# Reshaping an antibody interface against a bacterial HPr domain

The target was a bacterial HPr domain-containing protein, possibly a single domain of it. The site spanned its strands and adjoining loops, where hydrophobic side chains lay among arginines and acidic residues.

Target sequence: MVEKEIWVENRLGLHARPAAQVAQLAQKFDGDIILEKDGARVNARDLLALLALDCPQGTRLVLRAIGPQAQEAAAAIFSLFARKFGEK

Starting antibody Fv: VH: EVQLQQSGAELVKPGSSVKISCKTSGDTSTDYYINWVKQSHGKSLEWIGNIYVEKDTTRYNQKFKGKATLTVDKSSSTAYIQLNSLTSEDSAVYYCARRPYFTTVSKEYVMGYWGQGTTLTVSS VL: DIVMTQSPASLSASVGDTVTITCRASEFVSYFLTWYQQKQGGSPQLLVYAASNLADAVPSRFSGSGSGTQFSLKINRLQPEDFGTYYCQHDFNYPFAFGGGTKLEIK

A model of the two together, with the target as the first chain:
């Protein structure tokens, strides 16, 4: 299992476009990919669950990746957040 | 070492309100949740909600919105559940349970510390 | 809301038996599944966390398994102190939910 603290840094937060990018990227890896906010967890492949998590700019999340591709998956998702989903 | 001590049993009439306390001892942390759980007839467990002590923020099971109000006094390390408009269906044992905020895989990151329970009896 | 379906509701067994209790989540919960033991007159006590990790001082005759939506608790070589009620619980997302419980009784 790989655990990383990550932050929503883009101005508009984890709205539909970034949420879709997260879900699409997560689909490329085997195992579980989980985002956690305030004790609530979502499957990173589930677009509707990601949107329901309600993550404005500044939200702290915990990324968990589980399985044989956990390191690769965590690095990819972390990088996507760090690049602000290609947004301001 | 962390211990949760609840207030004593309550016998109350329908339509009244009650407030049950849960005092944490054994450390000075505020970076945790107090969860409240109802156990009816010694079997069914239902999650009522929780309160994050550090920021005094609450979450409720929709079933218990309007019935339960969760509060905390950080200075005394005491969490409370208030139950309103009591009926016989509210008769149960009420537990508090502590869950840490930080989410790494450890026993400390689940509801690992439970109070002794508070029996509430609502009788006409 | 995620519903936990636990079976059987009750189970009679003899000391020395091996038993298995199952728990199914209506939706994906990954490994975020906890087992509690409750003895008569007591509070629920942590038994297994993250599906398969034994809590402190829990004997190795207990084992948890599963992920996603299907979970099991196995108790080998039952001892007199193992009789009581067992609950599964998810804390994957809100609201948290418990299984209906399994009462394990001496035959």
């Amino acid at each position: 299992m790989v655990e990383k603290e990550i932050w929503v840094e883009n101005r508009l937060g984890l709205h539909a476009r970034p949420a879709a990018q997260v879900a699409q990227l997560a689909q490329k890896f085997d195992g579980d990919i989980i985002l956690e906010k305030d004790g609530a967890r979502v499957n990173a492949r589930d677009l509707l669950a990601l949107l329901a998590l309600d993550c404005p700019q500044g939200t702290r999340l915990v990324l968990r990746a589980i399985g044989p591709q956990a390191q690769e998956a965590a690095a990819a998702i972390f990088s996507l957040f760090a690049r602000k989903f290609g947004e301001k | 070492e962390v211990q949760l001590q609840q207030s004593g049993a309550e016998l109350v009439k329908p339509g009244s309100s009650v407030k049950i306390s849960c005092k944490t001892s054994g450390d000075t942390s505020t970076d945790y949740y107090i969860n409240w759980v109802k156990q009816s007839h010694g079997k069914s467990l239902e999650w009522i909600g929780n309160i994050y002590v550090e920021k005094d923020t609450t979450r409720y099971n929709q079933k218990f919105k309007g019935k339960a109000t969760l509060t905390v006094d950080k200075s005394s390390s005491t969490a409370y559940i208030q139950l309103n408009s009591l009926t016989s269906e509210d008769s149960a044992v009420y537990y508090c349970a502590r869950r840490p905020y930080f989410t790494t895989v450890s026993k400390e990151y689940v509801m690992g510390y439970w109070g002794q329970g508070t029996t509430l009896t609502v009788s006409s | 809301d995620i519903v936990m379906t636990q079976s059987p509701a009750s189970l009679s067994a003899s000391v020395g038996d091996t038993v298995t209790i199952t728990c199914r989540a209506s939706e994906f919960v990954s490994y975020f599944l906890t087992w509690y033991q409750q003895k008569q007159g007591g509070s629920p006590q942590l038994l297994v966390y993250a599906a398969s990790n034994l809590a402190d001082a829990v004997p190795s005759r207990f084992s948890g398994s599963g992920s996603g939506t299907q979970f099991s608790l196995k108790i080998n070589r039952l001892q007199p102190e193992d009789f009581g009620t067992y609950y599964c619980q998810h804390d994957f997302n809100y609201p948290f939910a418990f299984g209906g419980g399994t009462k394990l009784e001496i035959k």

All structures and binding effects here were computed, and none was checked by experiment. HC and LC mark the antibody's heavy and light chains, and residues without either label belong to the target. Numbering is sequential along each chain. Each step modified the baseline, meaning the best design up to that point.

## 1. HC Y101K with LC S30N, F92I and Y94I

HC Tyr101 touched Asp38 and Arg60, and LC Ser30 hydrogen-bonded to Asp32. LC Phe92 covered Ile34, Arg41 and Val42, while LC Tyr94 lay along the loop from Asp38 to Ala40. The variant ranked far lower and could not be placed reliably. Losing three rings probably removed too much packing, though no single replacement could be blamed.

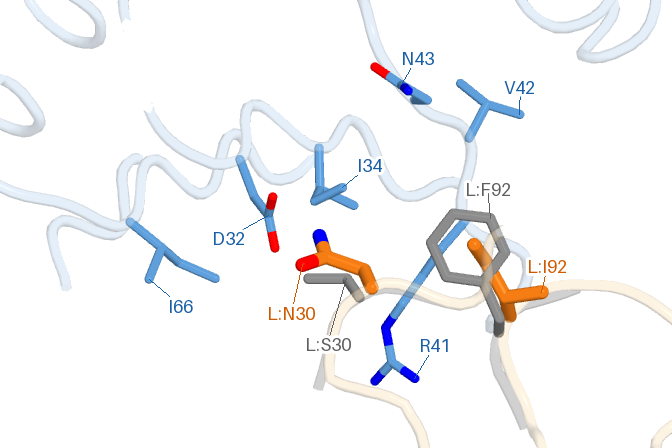
LC F92I and S30N overlaid on the baseline pose near Asp32, Ile34 and Arg41, with old side chains gray, new ones orange and target residues blue. Throughout, dashed lines are the polar contacts of just the one model drawn; only those that persist from model to model count as bonds in the text.

## 2. LC F32R

LC Phe32, in CDR-L1, rested against Ile34, Arg41 and Arg64. Arginine was predicted to be strongly deleterious, and no dependable pose emerged. A positive charge beside two target arginines probably traded packing for repulsion.

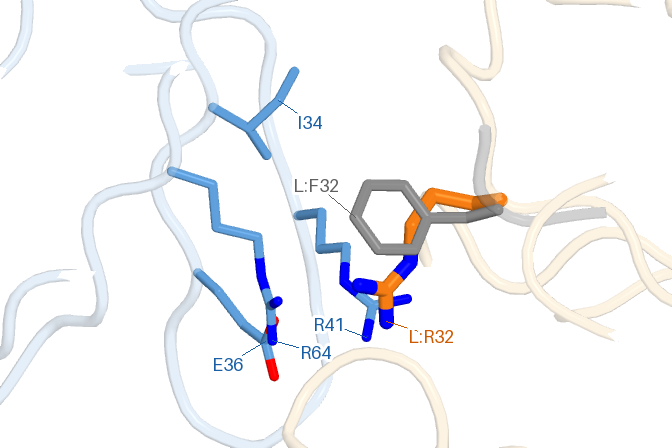
LC F32R overlaid on the baseline pose among Ile34, Glu36, Arg41 and Arg64.

## 3. HC V105L and Y109W with LC D91Y and F92W

In CDR-H3, HC Val105 touched Met1 and HC Tyr109 had no consistent partner. In CDR-L3, LC Asp91 formed a salt bridge with Arg41, and LC Phe92 paired with that arginine backbone to backbone. The combination came out ahead in the prediction and became the baseline.

The pose shifted. HC Leu105 lay across Glu3, Lys4, Glu5 and Val62, its backbone hydrogen-bonding to Arg64. HC Trp109 hydrogen-bonded to Glu36 and covered Asp38 and Gly39. HC Glu108 gained a salt bridge with Arg60, although it also approached the like-charged Glu36. LC Tyr91 replaced its predecessor's salt bridge with packing against Arg41, LC Trp92 kept the phenylalanine's partners, and both retained their backbone hydrogen bonds.

HC Tyr33 and HC Tyr101 lost their hydrogen bonds to Asp38, while HC Arg99 was no longer close to Arg41. Broader packing plausibly outweighed the lost bonds, but the credit belonged to the whole set.

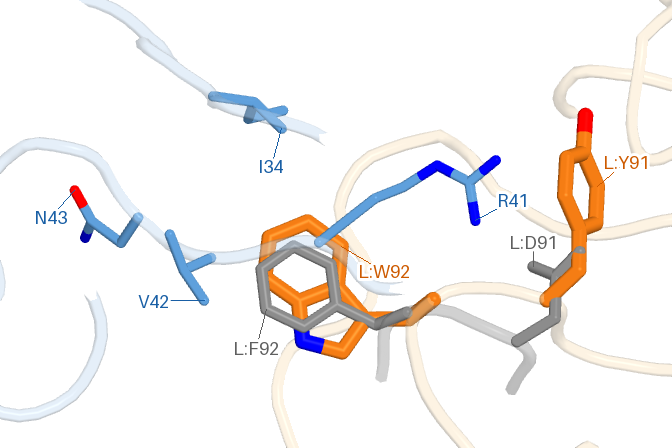
LC F92W and D91Y beside Ile34, Arg41 and Val42.

## 4. LC Y31N

LC Tyr31, in CDR-L1, leaned on Ile66. With asparagine, the design underperformed badly in silico and had no convincing placement. The short polar amide presumably could not cover isoleucine as the ring had.

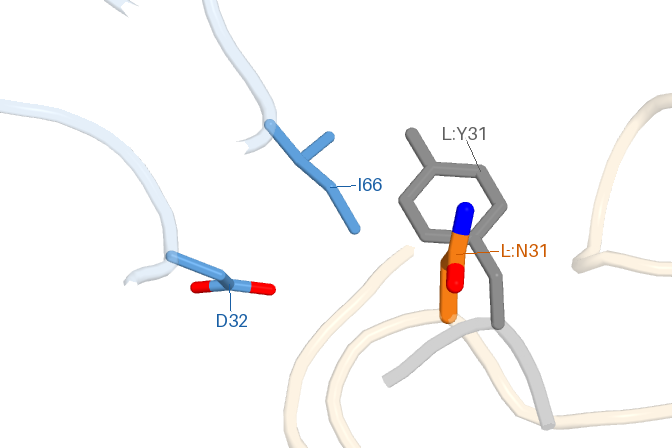
LC Y31N near Asp32 and Ile66.

## 5. LC F32Q and Y91F

LC Phe32 and LC Tyr91 both pressed against Arg41. Replacing them put the design far behind in the prediction, with its pose unresolved. Glutamine removed a ring whereas phenylalanine removed only a hydroxyl, making LC F32Q the likelier cause.

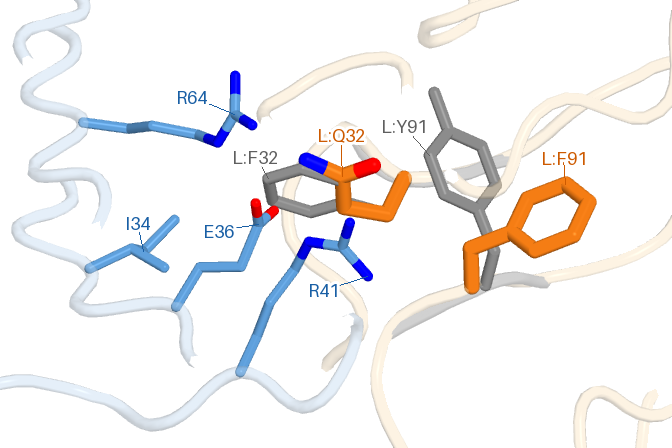
LC F32Q and Y91F overlaid on the baseline pose near Ile34, Arg41 and Arg64.

## 6. LC F32I

Isoleucine replaced the LC Phe32 ring that met Ile34, Arg41 and Arg64. The design ranked much lower and lacked a trustworthy pose. Hydrophobicity alone seemed insufficient: a flat ring can lie against arginine side chains in a way a branched chain cannot.

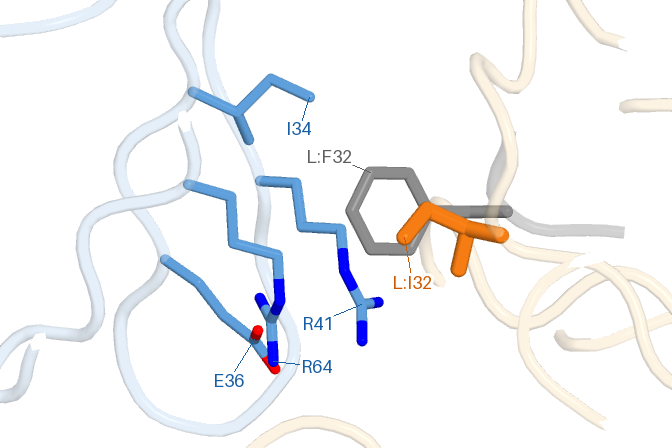
LC F32I among Ile34, Glu36, Arg41 and Arg64.

## 7. HC L105Y with LC F28M, S30T and F32M

HC Leu105 contacted Glu3 through Glu5 and Val62. LC Phe28 grazed Asp32, LC Ser30 hydrogen-bonded to it, and LC Phe32 met Ile34 and the nearby arginines. The set was predicted to be highly deleterious and yielded no reliable complex. Losing the LC Phe32 ring may have sufficed, although the other replacements could have contributed.

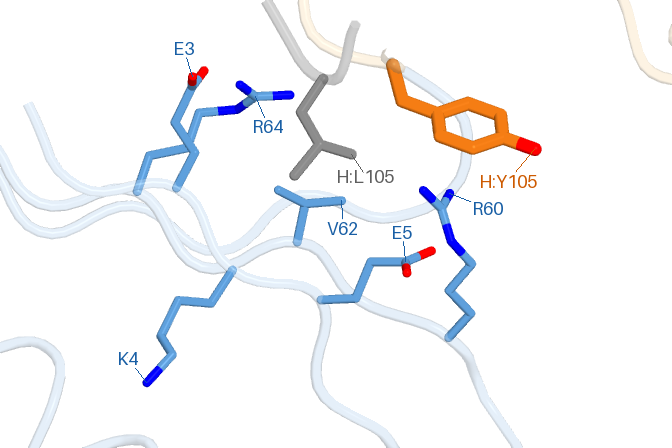
HC L105Y overlaid on the baseline pose near Glu3, Glu5 and Val62.

## 8. HC L105E with LC W92Y

HC Leu105 sat against Glu3, Glu5 and Val62, while LC Trp92 covered Ile34, Arg41 and Val42. The pair fell far behind in the prediction, leaving the pose uncertain. Glutamate may have been repelled by its acidic neighbors, and tyrosine offered less surface than tryptophan.

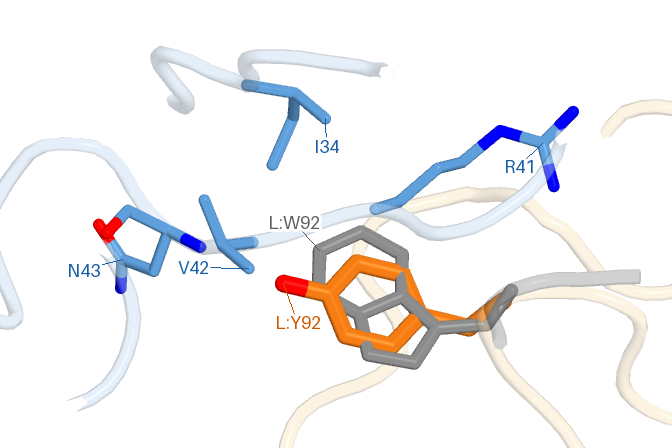
LC W92Y beside Ile34, Arg41 and Val42.

## 9. HC L105F with LC W92F

Phenylalanine replaced both HC Leu105, against Val62, and LC Trp92, against Ile34 and Val42. This design ranked far lower, with no credible placement. Since LC Phe92 had supported a pose in the starting design, suspicion fell on the rigid ring at HC position 105, though the effects were not separated.

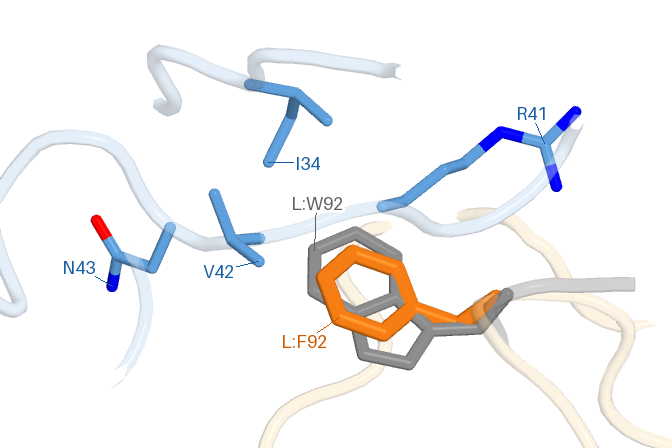
LC W92F near Ile34, Arg41, Val42 and Asn43.

## 10. LC F96Y

LC Phe96, in CDR-L3, only brushed Gly39. Tyrosine outperformed it in silico and was carried forward. The new residue hydrogen-bonded to the Gly39 backbone, suggesting that the added hydroxyl had found a partner while the ring was preserved.

Elsewhere, HC Trp109 reached Arg41 and LC Tyr31 reached Met1, while HC Leu105 lost touch with Lys4 and LC Ser30 lost its bond to Asp32.

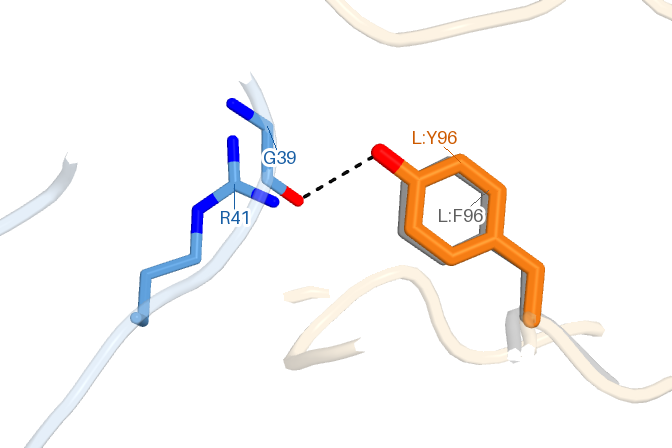
LC F96Y beside Gly39 and Arg41.

## 11. LC F32Y and Y94H

LC Phe32 lay against Arg41 and Arg64. LC Tyr94 covered Asp38 through Ala40 and hydrogen-bonded to the Asp38 backbone. The variant came out far behind in the prediction.

LC Tyr32 touched Ile34 and Arg41 and hydrogen-bonded to Arg64, but LC His94 retained only Gly39. HC Leu105 lost its bond to Arg64, and HC Glu108 its salt bridge. Histidine's shorter reach, or competition for Arg64, may have cost more than the new bond supplied.

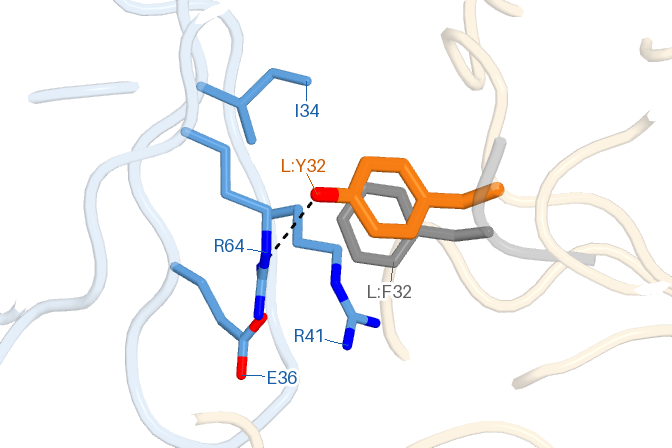
LC F32Y among Ile34, Glu36, Arg41 and Arg64.

## 12. LC F32L and N93D

LC Phe32 contacted Arg41 and Arg64, whereas LC Asn93 merely skimmed Ala40 and Arg41. The pair underperformed severely in silico and gave no dependable pose. Leucine probably shared isoleucine's inability to stand in for a flat ring.

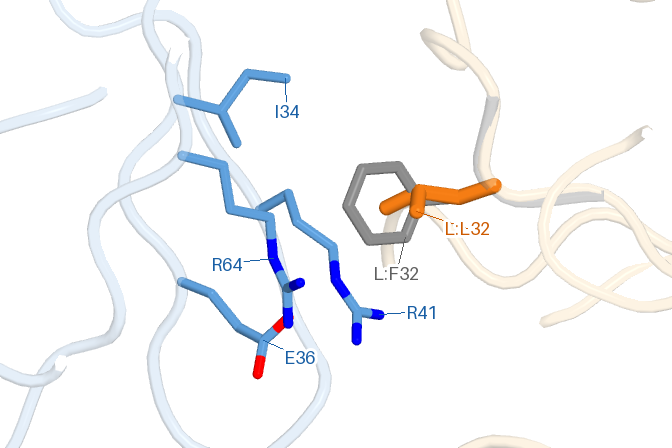
LC F32L overlaid on the baseline pose near Ile34, Arg41 and Arg64.

## 13. HC L105F and E108P with LC Y91G and Y94L

HC Leu105 touched Glu3 and Val62, HC Glu108 paired with Arg60, LC Tyr91 rested on Arg41, and LC Tyr94 held the Asp38 loop. Together the replacements were predicted to be strongly deleterious. No clear pose remained. Besides removing side-chain interactions, proline and glycine may have altered the shapes of both CDR3 loops.

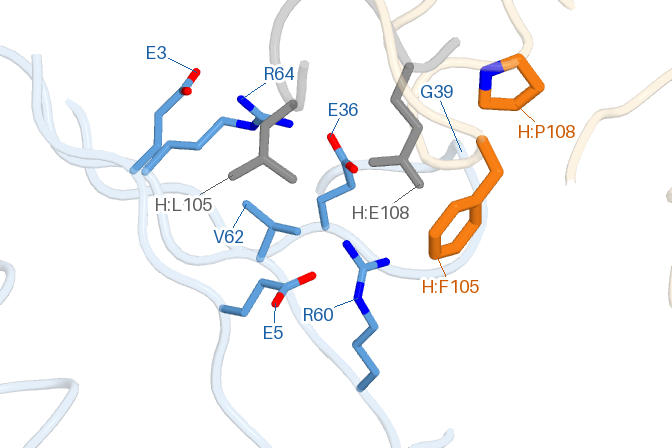
HC L105F and E108P overlaid on the baseline pose near Glu3, Glu36, Arg60 and Val62.

## 14. LC Y31N and Y96N

LC Tyr31 by now covered Met1 and Ile66 and hydrogen-bonded to Glu3 and Arg64, while LC Tyr96 bonded to Gly39. The double asparagine ranked much lower and could not be positioned with confidence. Asparagine can form hydrogen bonds, but it probably lacked tyrosine's reach and surface.

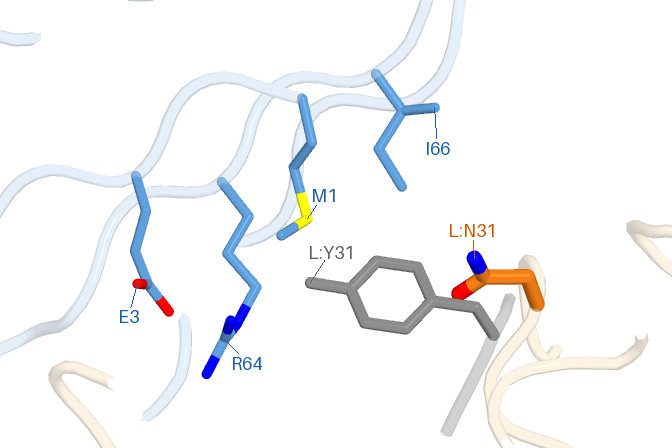
LC Y31N near Met1, Glu3, Arg64 and Ile66.

## 15. HC T103V

HC Thr103, in CDR-H3, made no lasting contact with the target. Valine came out behind in the prediction. It found no steady partner either, yet HC Leu105 lost Val62 and its bond to Arg64, and HC Glu108 moved away from Glu36. The threonine hydroxyl may have helped shape the loop.

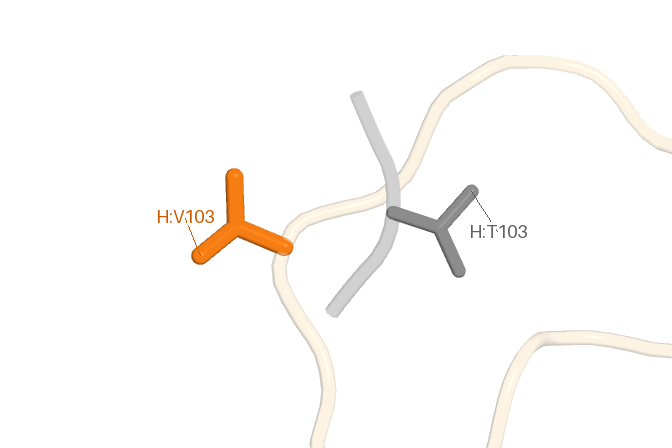
HC T103V, with no target residue close enough to be drawn.

## 16. LC F32W and Y91D

LC Phe32 touched Arg41 and Arg64, and LC Tyr91 also lay against Arg41. The pair ranked far lower, without a reliable pose. Tryptophan may have been too bulky, and the restored aspartate may no longer have suited the shifted interface.

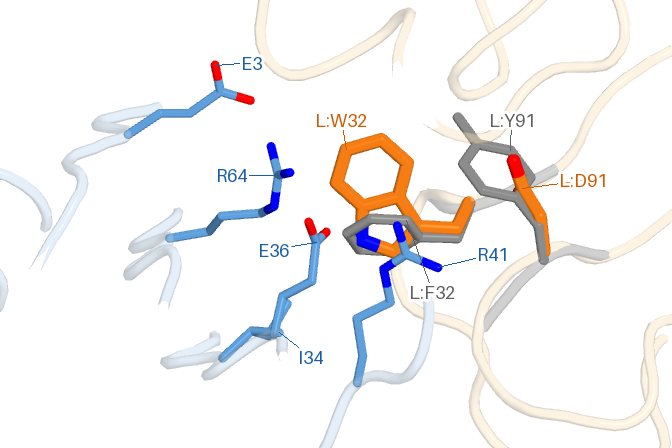
LC F32W and Y91D overlaid on the baseline pose near Ile34, Glu36, Arg41 and Arg64.

## 17. HC V110I with LC N93D

HC Val110, in CDR-H3, had no consistent target contact, and LC Asn93 lightly touched Ala40 and Arg41. The pair was predicted to be beneficial and became the baseline.

HC Ile110 still lacked a steady partner, and LC Asp93 only grazed Ala40, so their own contacts did not explain the gain. Elsewhere, HC Arg59 formed a salt bridge with Asp38, HC Leu105 regained Lys4, and LC Ser30 regained its bond to Asp32, although LC Tyr91 stopped packing against Arg41. The benefit was probably indirect and could not be assigned to either replacement.

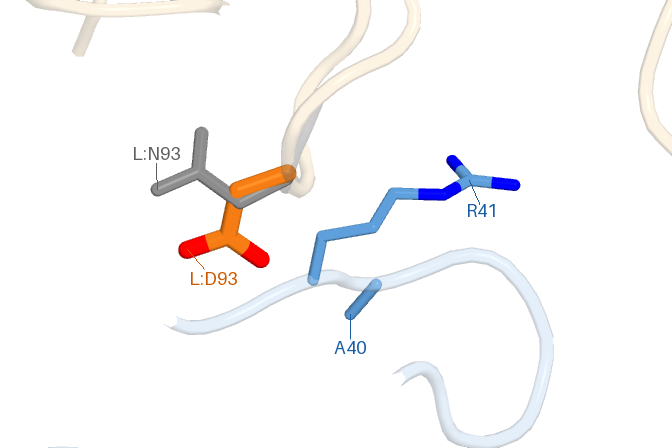
LC N93D beside Ala40 and Arg41.

## The final design and what the target favored

The design from step 17 was the best overall, ranking far higher than the start with a confidently modeled interface. It carried HC V105L, Y109W and V110I with LC D91Y, F92W, N93D and F96Y.

Final sequence: VH: EVQLQQSGAELVKPGSSVKISCKTSGDTSTDYYINWVKQSHGKSLEWIGNIYVEKDTTRYNQKFKGKATLTVDKSSSTAYIQLNSLTSEDSAVYYCARRPYFTTLSKEWIMGYWGQGTTLTVSS VL: DIVMTQSPASLSASVGDTVTITCRASEFVSYFLTWYQQKQGGSPQLLVYAASNLADAVPSRFSGSGSGTQFSLKINRLQPEDFGTYYCQHYWDYPYAFGGGTKLEIK

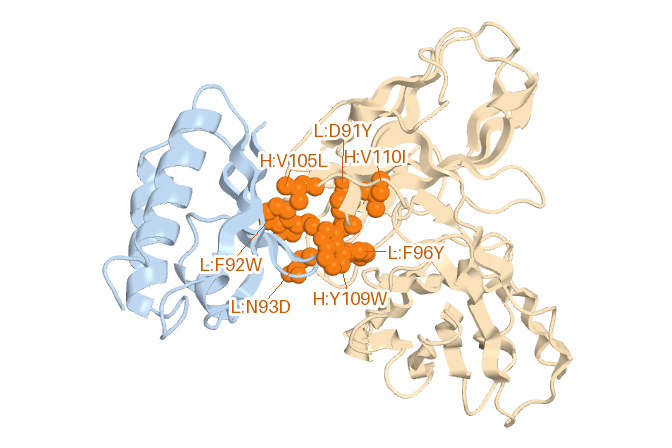
The final complex, with the target pale blue, the binder pale orange and side chains that differ from the start as orange spheres.

The predictions favored aromatic cover over Ile34, Arg41, Arg64 and Ile66, supplied by LC Tyr31, LC Phe32 and LC Trp92, with backbone hydrogen bonds from LC positions 91 and 92 to Arg41. Single replacements supported the rings at LC positions 31 and 32 most directly. The loop around Gly39 suited tyrosines at LC positions 94 and 96, long enough to bond to its backbone.

On the heavy chain, the favored arrangement placed a medium-sized aliphatic residue, HC Leu105, over Val62 and a large hydrogen-bonding ring, HC Trp109, beside Glu36. HC Glu108 and HC Arg59 complemented the charges of Arg60 and Asp38.

The predictions argued against exchanging LC Phe32 or shortening the contacting tyrosines and, less directly, against acidic or aromatic residues at HC position 105. They also favored keeping HC Thr103, which appeared to matter even without a steady contact of its own.